# Shaping a nanobody against a bacterial group-specific protein

The target is a bacterial protein annotated as "group-specific protein", and the sequence here may be a single domain of it. The site is mostly helical, with many acidic side chains and a few exposed aromatic rings.

Target sequence: MNIENKMQVILDKRKKLNLNDDYGIQKSWNEIIEVLSENEENTIRYLENCSKEDLYWISEVFEDIAEIVQSKEFINCLRKLDKKFPKLEMTKDIDIAESYIENL

Starting nanobody (VHH): EVQLVESGGGLVQAGGSLRLSCAASGFNISYYAMGWYRQAPGKQRVVVASIDDDGSTDYANSVKGRFTISRDNAKNTVYLQMNSLKPEDTAVYYCARTRYRVPNVFVSWGQGTQVTVSS

Predicted structure:
């Protein structure tokens, strides 16, 4: 199953979860992190084409992905998305994600 | 890598005190709400104390007035001062962090520290 199909399944589940379903939310985060941390180039390509709605949910774990991938290019991708979707208010999330990159 | 390392547990008599420490590495705790969970044998994990990034604290009713959570951002460390300990406080205690965008859901990466309170 390609990255787009995997993410669609995961995010459809994430956005339907009740706010007090801590275990379900945690499982969904782990799944998102796993898929988006496998291959940096695939992740960047996916994010460049993902919807505003999907990006909202993915932003919850930007810091985890950044810690694993250790990529300036990933952060640059997120900065472009922040400019594209300013109403998501992701600037601080991206600042924190960037703080995990050791060689910047 | 993100790590949380709990320490300070042990065996203590009822009425005694312990201070737990949680040393964080791989991230800066100053951005996050931090907390302590505990899990007694055969029971579900429950939050006992939390402290947000501005220092505001919250406690489970069972520990109010006896436990104090604090943070030292300069040392990247969170503490749980446990006073007037009771046998029902016996559990493994876990330190936890939120994600920045979701400050009300805690995640733990540590092995926990055992607290045993004897009569």
């Amino acid at each position: 199953m390609n990255i787009e199909n995997k993410m669609q399944v995961i995010l459809d589940k994430r956005k339907k979860l009740n706010l007090n379903d801590d275990y379900g939310i945690q499982k969904s985060w782990n799944e998102i992190i796993e898929v988006l941390s496998e291959n940096e180039e695939n992740t960047i390509r996916y994010l460049e084409n993902c919807s505003k709605e999907d990006l909202y949910w993915i932003s919850e774990v930007f810091e985890d992905i950044a810690e694993i991938v250790q990529s300036k290019e990933f952060i640059n991708c997120l900065r472009k998305l922040d400019k594209k979707f300013p109403k998501l208010e992701m600037t601080k999330d991206i600042d924190i994600a960037e703080s995990y990159i050791e060689n910047l | 890598e993100v790590q949380l390392v709990e320490s300070g547990g042990g065996l203590v008599q009822a009425g005694g005190s312990l201070r737990l420490s949680c040393a964080a590495s791989g991230f800066n705790i100053s951005y996050y709400a931090m907390g302590w969970y505990r899990q007694a044998p055969g029971k579900q994990r429950v939050v006992v104390a939390s402290i947000d990034d501005d220092g505001s604290t919250d406690y489970a009713n069972s520990v109010k007035g006896r436990f104090t959570i604090s943070r030292d951002n300069a040392k990247n460390t969170v503490y749980l001062q446990m006073n007037s300990l009771k046998p029902e406080d016996t559990a493994v205690y876990y330190c936890a962090r939120t994600r920045y965008r979701v400050p009300n859901v805690f995640v733990s990466w540590g092995q926990g520290t055992q607290v045993t309170v004897s009569s």

All structures and binding outcomes here are computed, so they are plausible estimates rather than measurements. Residues are numbered sequentially along each chain, not by an antibody scheme. Each round modifies the baseline, the best design so far, and is compared with it.

## CDR3 and CDR1 along the acidic surface

The first round makes Arg97→Leu, and the variant is predicted to perform worse than the starting baseline. Arg97, at the base of CDR3, forms a salt bridge with target Glu63 and a hydrogen bond with target Tyr100. Leucine can form neither, which may explain the result, though the variant cannot be placed reliably.

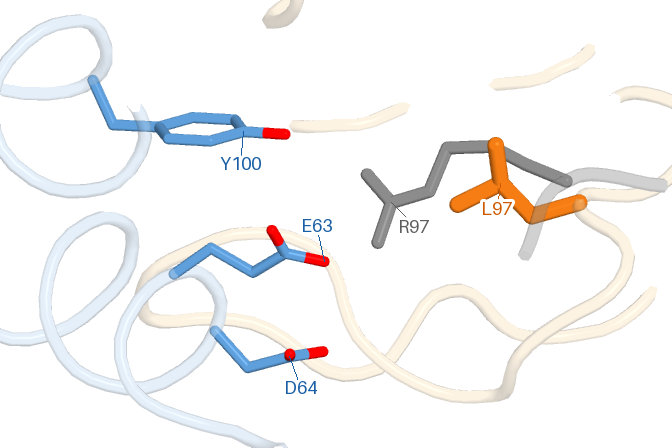
Arg97→Leu, with the variant laid onto the earlier pose, showing the old side chain in gray, the new in orange, and target Glu63, Asp64 and Tyr100 in blue. These views use one predicted model apiece and draw its polar contacts as dashes; a bond that most other predictions lack is treated as absent in the text.

Tyr32→Phe/Arg101→Trp gives a far worse predicted binder, with no dependable pose. Binder Tyr32 hydrogen-bonds to target Glu63 and Tyr100, while Arg101 pairs with target Asp93 and bonds to Ser59 and the backbone of Leu88 and Glu89. Removing either the hydroxyl or the charge could be responsible.

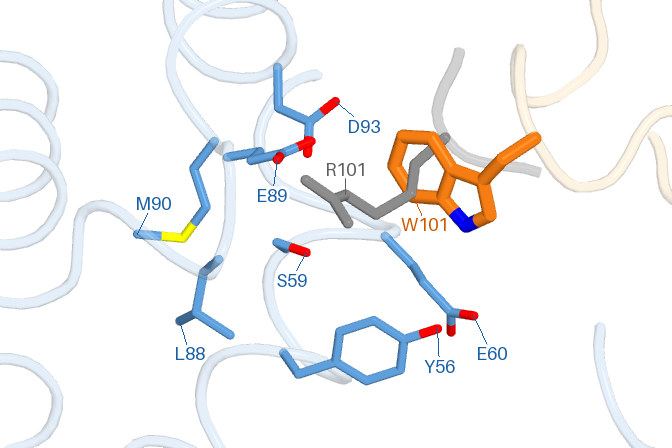
Arg101→Trp near target Tyr56, Ser59, Glu60 and Asp93.

With Arg99→Asn, the target is expected to find the nanobody a tighter partner. Arg99 lies against target Trp29 and Val61 and forms a salt bridge with Asp64. Asparagine stays against Trp29 but trades the bridge for a hydrogen bond to the target's Glu60 backbone. A compact polar group seems to fit better here than a long charged one. Asn99 joins the baseline.

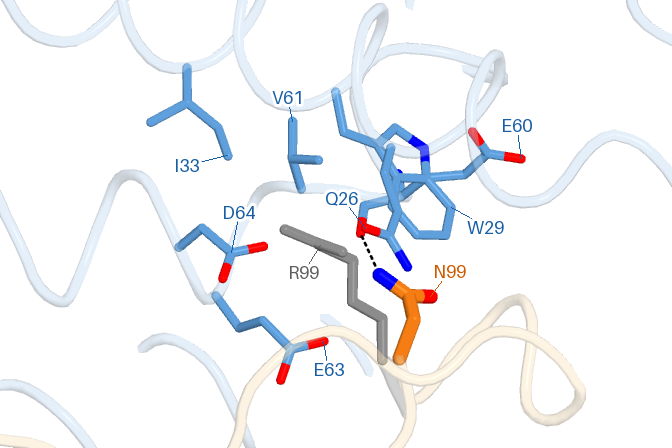
Arg99→Asn among target Trp29, Glu60, Val61 and Asp64.

## Packing around the target's rings and Ile96

The Tyr31→Trp variant is predicted to bind worse. Tyr31 in CDR1 rests on target Ile96. The larger indole may fit that spot poorly, but its position is too uncertain to tell.

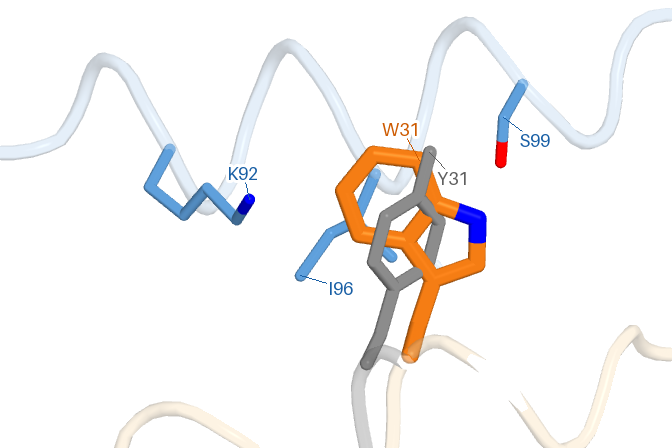
Tyr31→Trp beside target Lys92, Ile96 and Ser99.

Gly26→Phe/Val105→Thr is computed to weaken binding greatly, leaving no trustworthy arrangement. Binder Gly26 only grazes target Tyr100, while Val105 sits against target Ile25 and Trp29. Phenylalanine may restrict the CDR1 backbone, or threonine may put a hydroxyl on a nonpolar patch; this round cannot separate the two.

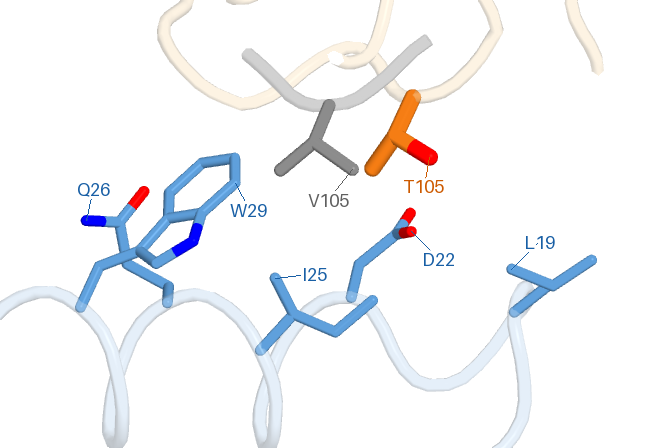
Val105→Thr near target Asp22, Ile25 and Trp29.

Against the target, Tyr31→Thr is predicted to perform far worse than the baseline. No clear binding mode emerges. Short, branched threonine probably cannot cover target Ile96 as the tyrosine ring does.

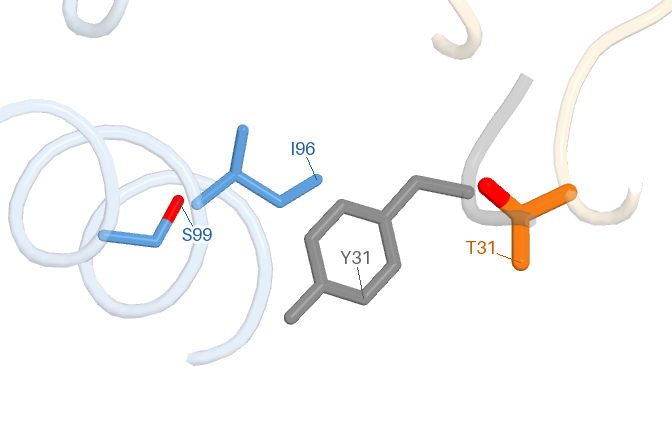
Tyr31→Thr with target Ile96 and Ser99.

Phe27→Ile brings essentially no change in predicted binding. Both side chains lean on target Tyr100, although binder Arg97 loses its hydrogen bond to that residue in the variant. An aromatic ring appears unnecessary at position 27, but with no gain, the baseline keeps phenylalanine.

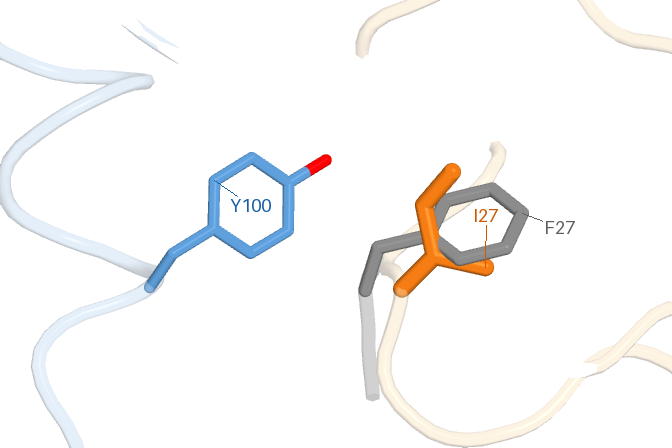
Phe27→Ile beside target Tyr100.

If Tyr100→Gly is built into the binder, it is expected to be a much looser partner. The binder's Tyr100 covers target Lys92, Asp93 and Ile96, and its backbone bonds to Glu63. Glycine removes the side chain and may loosen CDR3, which would fit the lack of a settled pose.

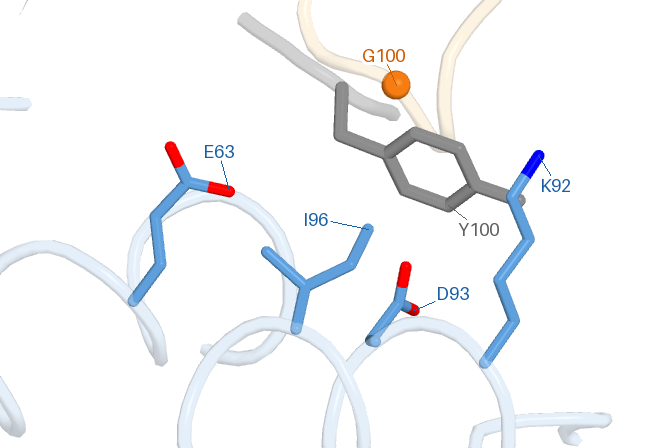
Binder Tyr100→Gly with target Glu63, Lys92, Asp93 and Ile96.

The Val107→His variant is modelled as binding far worse. Val107 makes a nonpolar contact with target Trp29. Histidine is larger and more polar, and plausibly suits that surface badly, although the variant's contacts cannot be assigned with confidence.

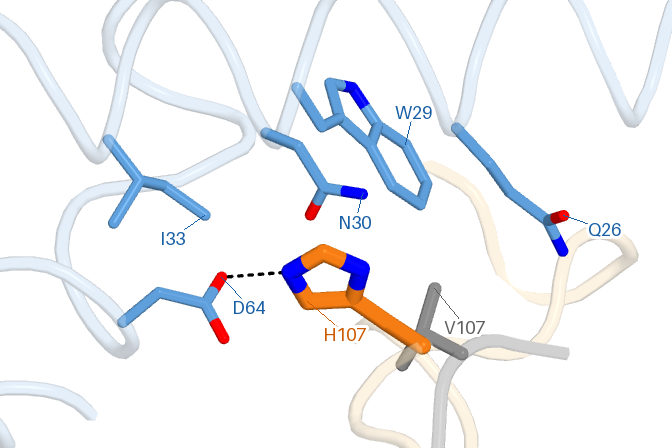
Val107→His near target Gln26, Trp29 and Ile33.

## CDR1 between the acidic patch and target Tyr100

Phe27→Arg is predicted to strengthen binding. Arginine preserves phenylalanine's contact with target Tyr100 and adds salt bridges to target Glu63, Asp64 and Glu67. Matching this acidic cluster is the likely benefit.

Nearby contacts shift too. The backbone of binder Asn28 now bonds to target Tyr100, and Asn99 engages target Glu63 and Asp64. Binder Arg97 gives up its bonds to Glu63 and Tyr100, suggesting that Arg27 takes over part of its role. Arg27 is carried forward.

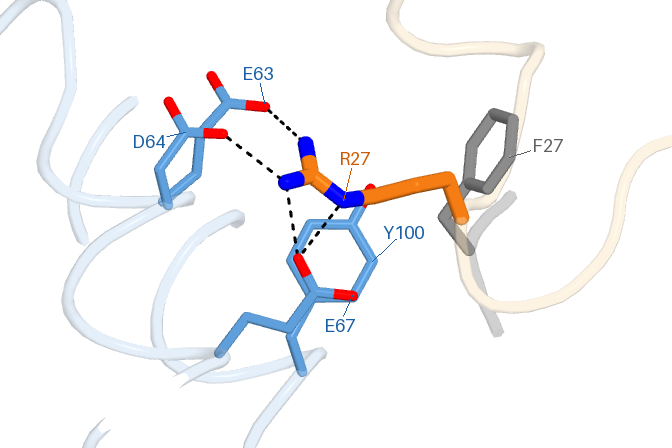
Phe27→Arg with target Glu63, Asp64, Glu67 and Tyr100.

The Tyr31→Arg variant is computed to perform worse than this new baseline. Tyrosine lies against target Lys92 and Ile96, whereas arginine merely brushes Ile96 and Ser99. Binder Asn28 loses its bond to target Tyr100, and Tyr32 leaves target Glu63. Even on an acidic target, added positive charge apparently needs a partner within reach.

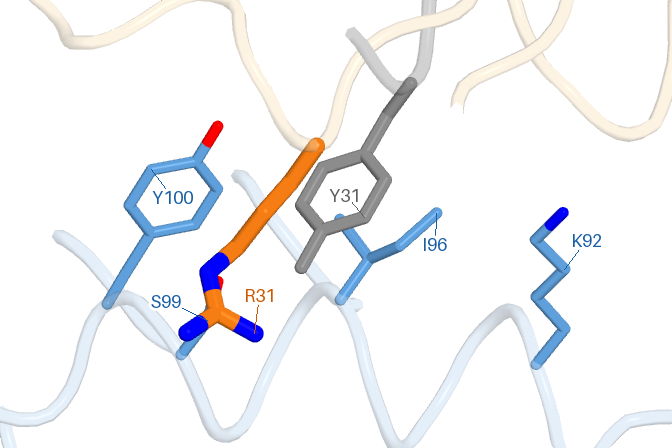
Tyr31→Arg near target Lys92, Ile96, Ser99 and Tyr100.

Arg27→Trp yields a far worse binder in the prediction. Tryptophan still meets target Tyr100, but the salt bridges from position 27 vanish, along with the contacts that binder Asn28 and Asn99 gained. Arg97 pairs with target Glu63 again without making up the difference. This supports charge as arginine's advantage over the nonpolar options.

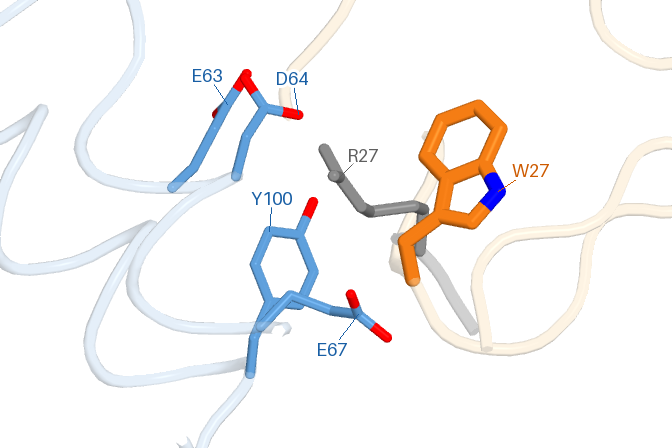
Arg27→Trp with target Glu63, Asp64, Glu67 and Tyr100.

## The middle of CDR3 and its surroundings

With Asn99→Lys/Tyr100→Val, the nanobody is expected to be a looser partner. Lys99 recreates the original arginine's contacts with target Trp29, Val61 and Asp64, and lacks the bond to the Glu60 backbone. Val100 keeps target Lys92 and Ile96 but loses Asp93 and Glu63. Either change could be the cause, and a new salt bridge from binder Asp53 to target Lys92 does not compensate.

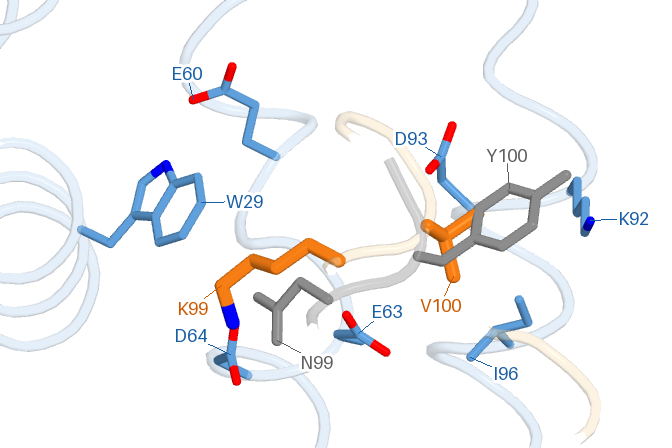
Asn99→Lys/Tyr100→Val among target Trp29, Asp64, Lys92, Asp93 and Ile96.

The Asn28→Thr/Asn104→Asp variant is predicted to bind worse. Position 28 loses its backbone bond to target Tyr100. Asn104 only skims target Leu19 and Asp22, and aspartate holds no lasting contact, while binder Val105 also leaves Asp22. Repulsion between the aspartates is plausible, but so is a cost from Thr28.

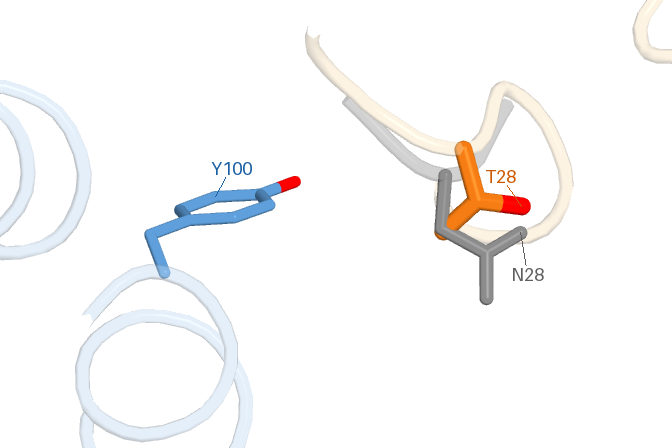
Asn28→Thr beside target Tyr100.

Arg101→Asn is computed to weaken binding sharply, and the variant finds no convincing placement. Asparagine cannot form the salt bridge with target Asp93 and is probably too short to reproduce arginine's hydrogen bonds. Because it is made alone, this change points directly to the importance of position 101.

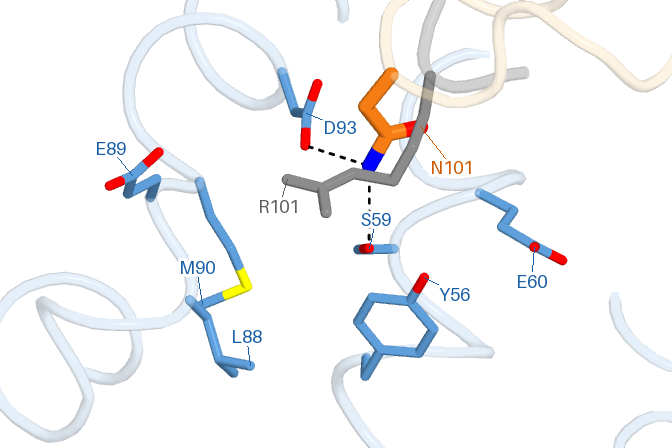
Arg101→Asn among target Ser59, Leu88, Glu89 and Asp93.

Against the target, Tyr100→His/Arg101→Lys is predicted to perform far better than the baseline. Where tyrosine's side chain offers mainly packing, His100 hydrogen-bonds to target Glu63 and Asp93 while still touching Ile96. Lys101 gives up arginine's bonds to the target backbone, but keeps the Asp93 salt bridge and Ser59 hydrogen bond and adds contact with Tyr56.

Elsewhere, binder Asp53 pairs with target Lys92 and Tyr31 reaches target Tyr100, while Asn99 releases target Glu63 and Asp64. The new pair seems to match the acidic surface more closely, although neither change can be credited alone. Both enter the baseline.

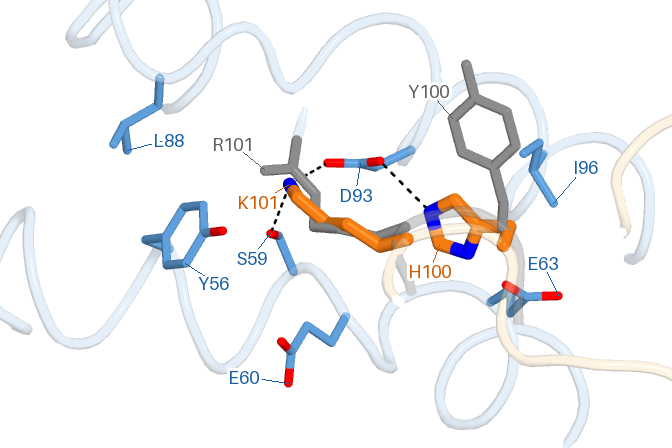
Tyr100→His/Arg101→Lys with target Tyr56, Ser59, Glu63, Asp93 and Ile96.

## Hydrogen bonds from CDR1 and CDR3

Tyr32→Arg makes a far worse predicted binder. Tyrosine bonds to target Glu63 and Tyr100, whereas arginine only rests against the latter. Binder Arg27 also loses its bridges to target Glu63 and Asp64, and Asn28 its backbone bond. Tyr32 may therefore help position the rest of CDR1.

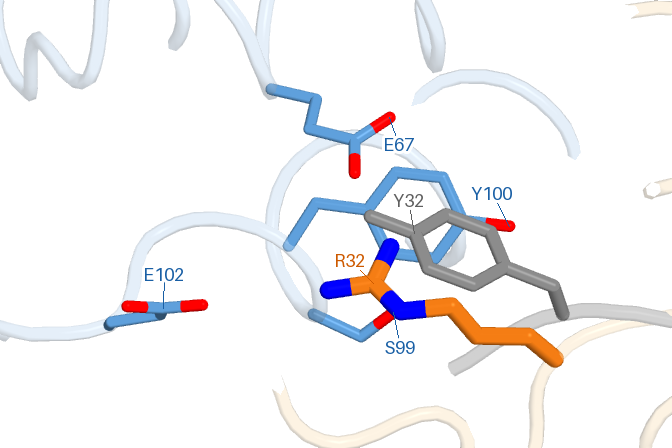
Tyr32→Arg, with the old binder laid onto the new pose, near target Glu67, Ser99, Tyr100 and Glu102.

Given Asn99→Leu, the target is expected to find the nanobody a much looser partner. Leucine is similar in size and touches target Trp29 and Glu60, but its side chain cannot hydrogen-bond to the Glu60 backbone. Binder His100 also loses its bond to target Glu63 and its contact with Ile96. Asparagine's advantage thus seems to involve polarity as well as size.

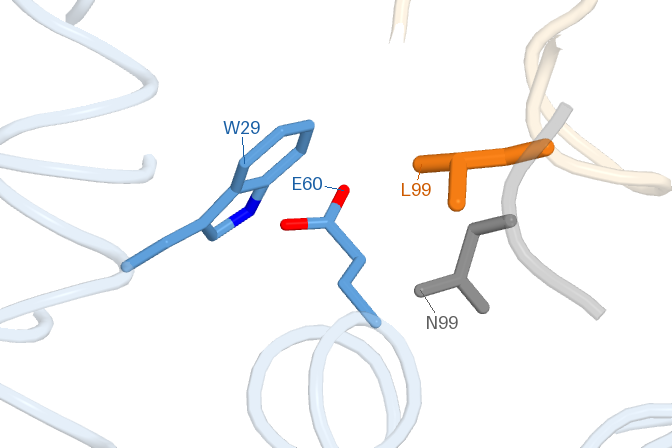
Asn99→Leu, with the old binder laid onto the new pose, beside target Trp29 and Glu60.

The Asn104→Pro variant is modelled as binding worse. In this baseline, Asn104 hydrogen-bonds to the backbone of target Leu19. Proline makes only glancing contact with target Asp22, and binder His100 loses its packing against target Asp93. The missing hydrogen-bond donor or a stiffer loop could account for this.

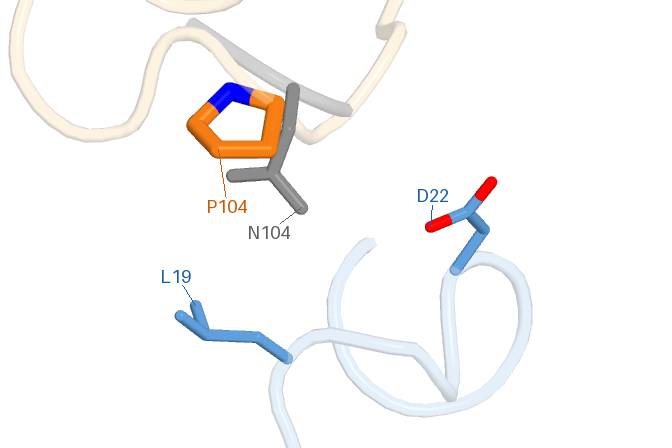
Asn104→Pro near target Leu19 and Asp22.

## The whole interface

The best design carries Phe27→Arg/Arg99→Asn/Tyr100→His/Arg101→Lys. It is predicted to bind far better than the starting nanobody, with moderate confidence in the modelled interface.

Final sequence: EVQLVESGGGLVQAGGSLRLSCAASGRNISYYAMGWYRQAPGKQRVVVASIDDDGSTDYANSVKGRFTISRDNAKNTVYLQMNSLKPEDTAVYYCARTNHKVPNVFVSWGQGTQVTVSS

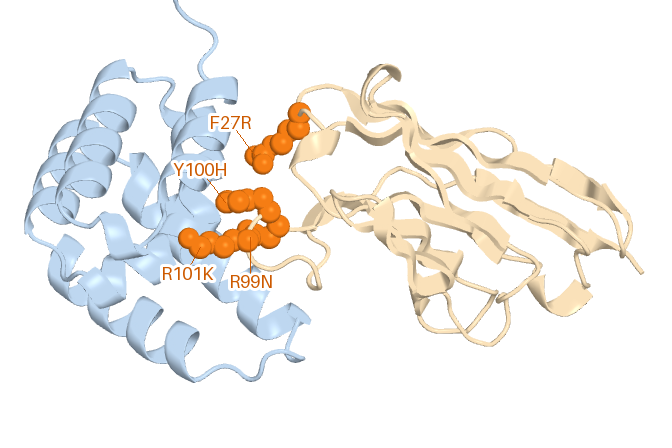
The final complex, with the target in pale blue, the binder in pale orange, and side chains that differ from the start as orange spheres.

The predictions favor positive charge where it directly meets acidic groups: binder Arg27 at target Glu63, Asp64 and Glu67, and a long basic side chain at 101 for target Asp93. Lys101 does best in combination with His100, a polar ring that both packs and hydrogen-bonds. At 99 they favor a compact amide that reaches the target's Glu60 backbone.

Around these positions, they favor keeping the binder's tyrosines at 31 and 32, asparagine at 104, and valines at 105 and 107 against target Trp29, although the evidence for 105 comes only from a paired change. They disfavor arginine at 31 or 32, stripping the side chain from 100, and removing the charge at 27 or 101. Leucine in place of Arg97 or Asn99, proline at 104 and histidine at 107 are also predicted to cost binding.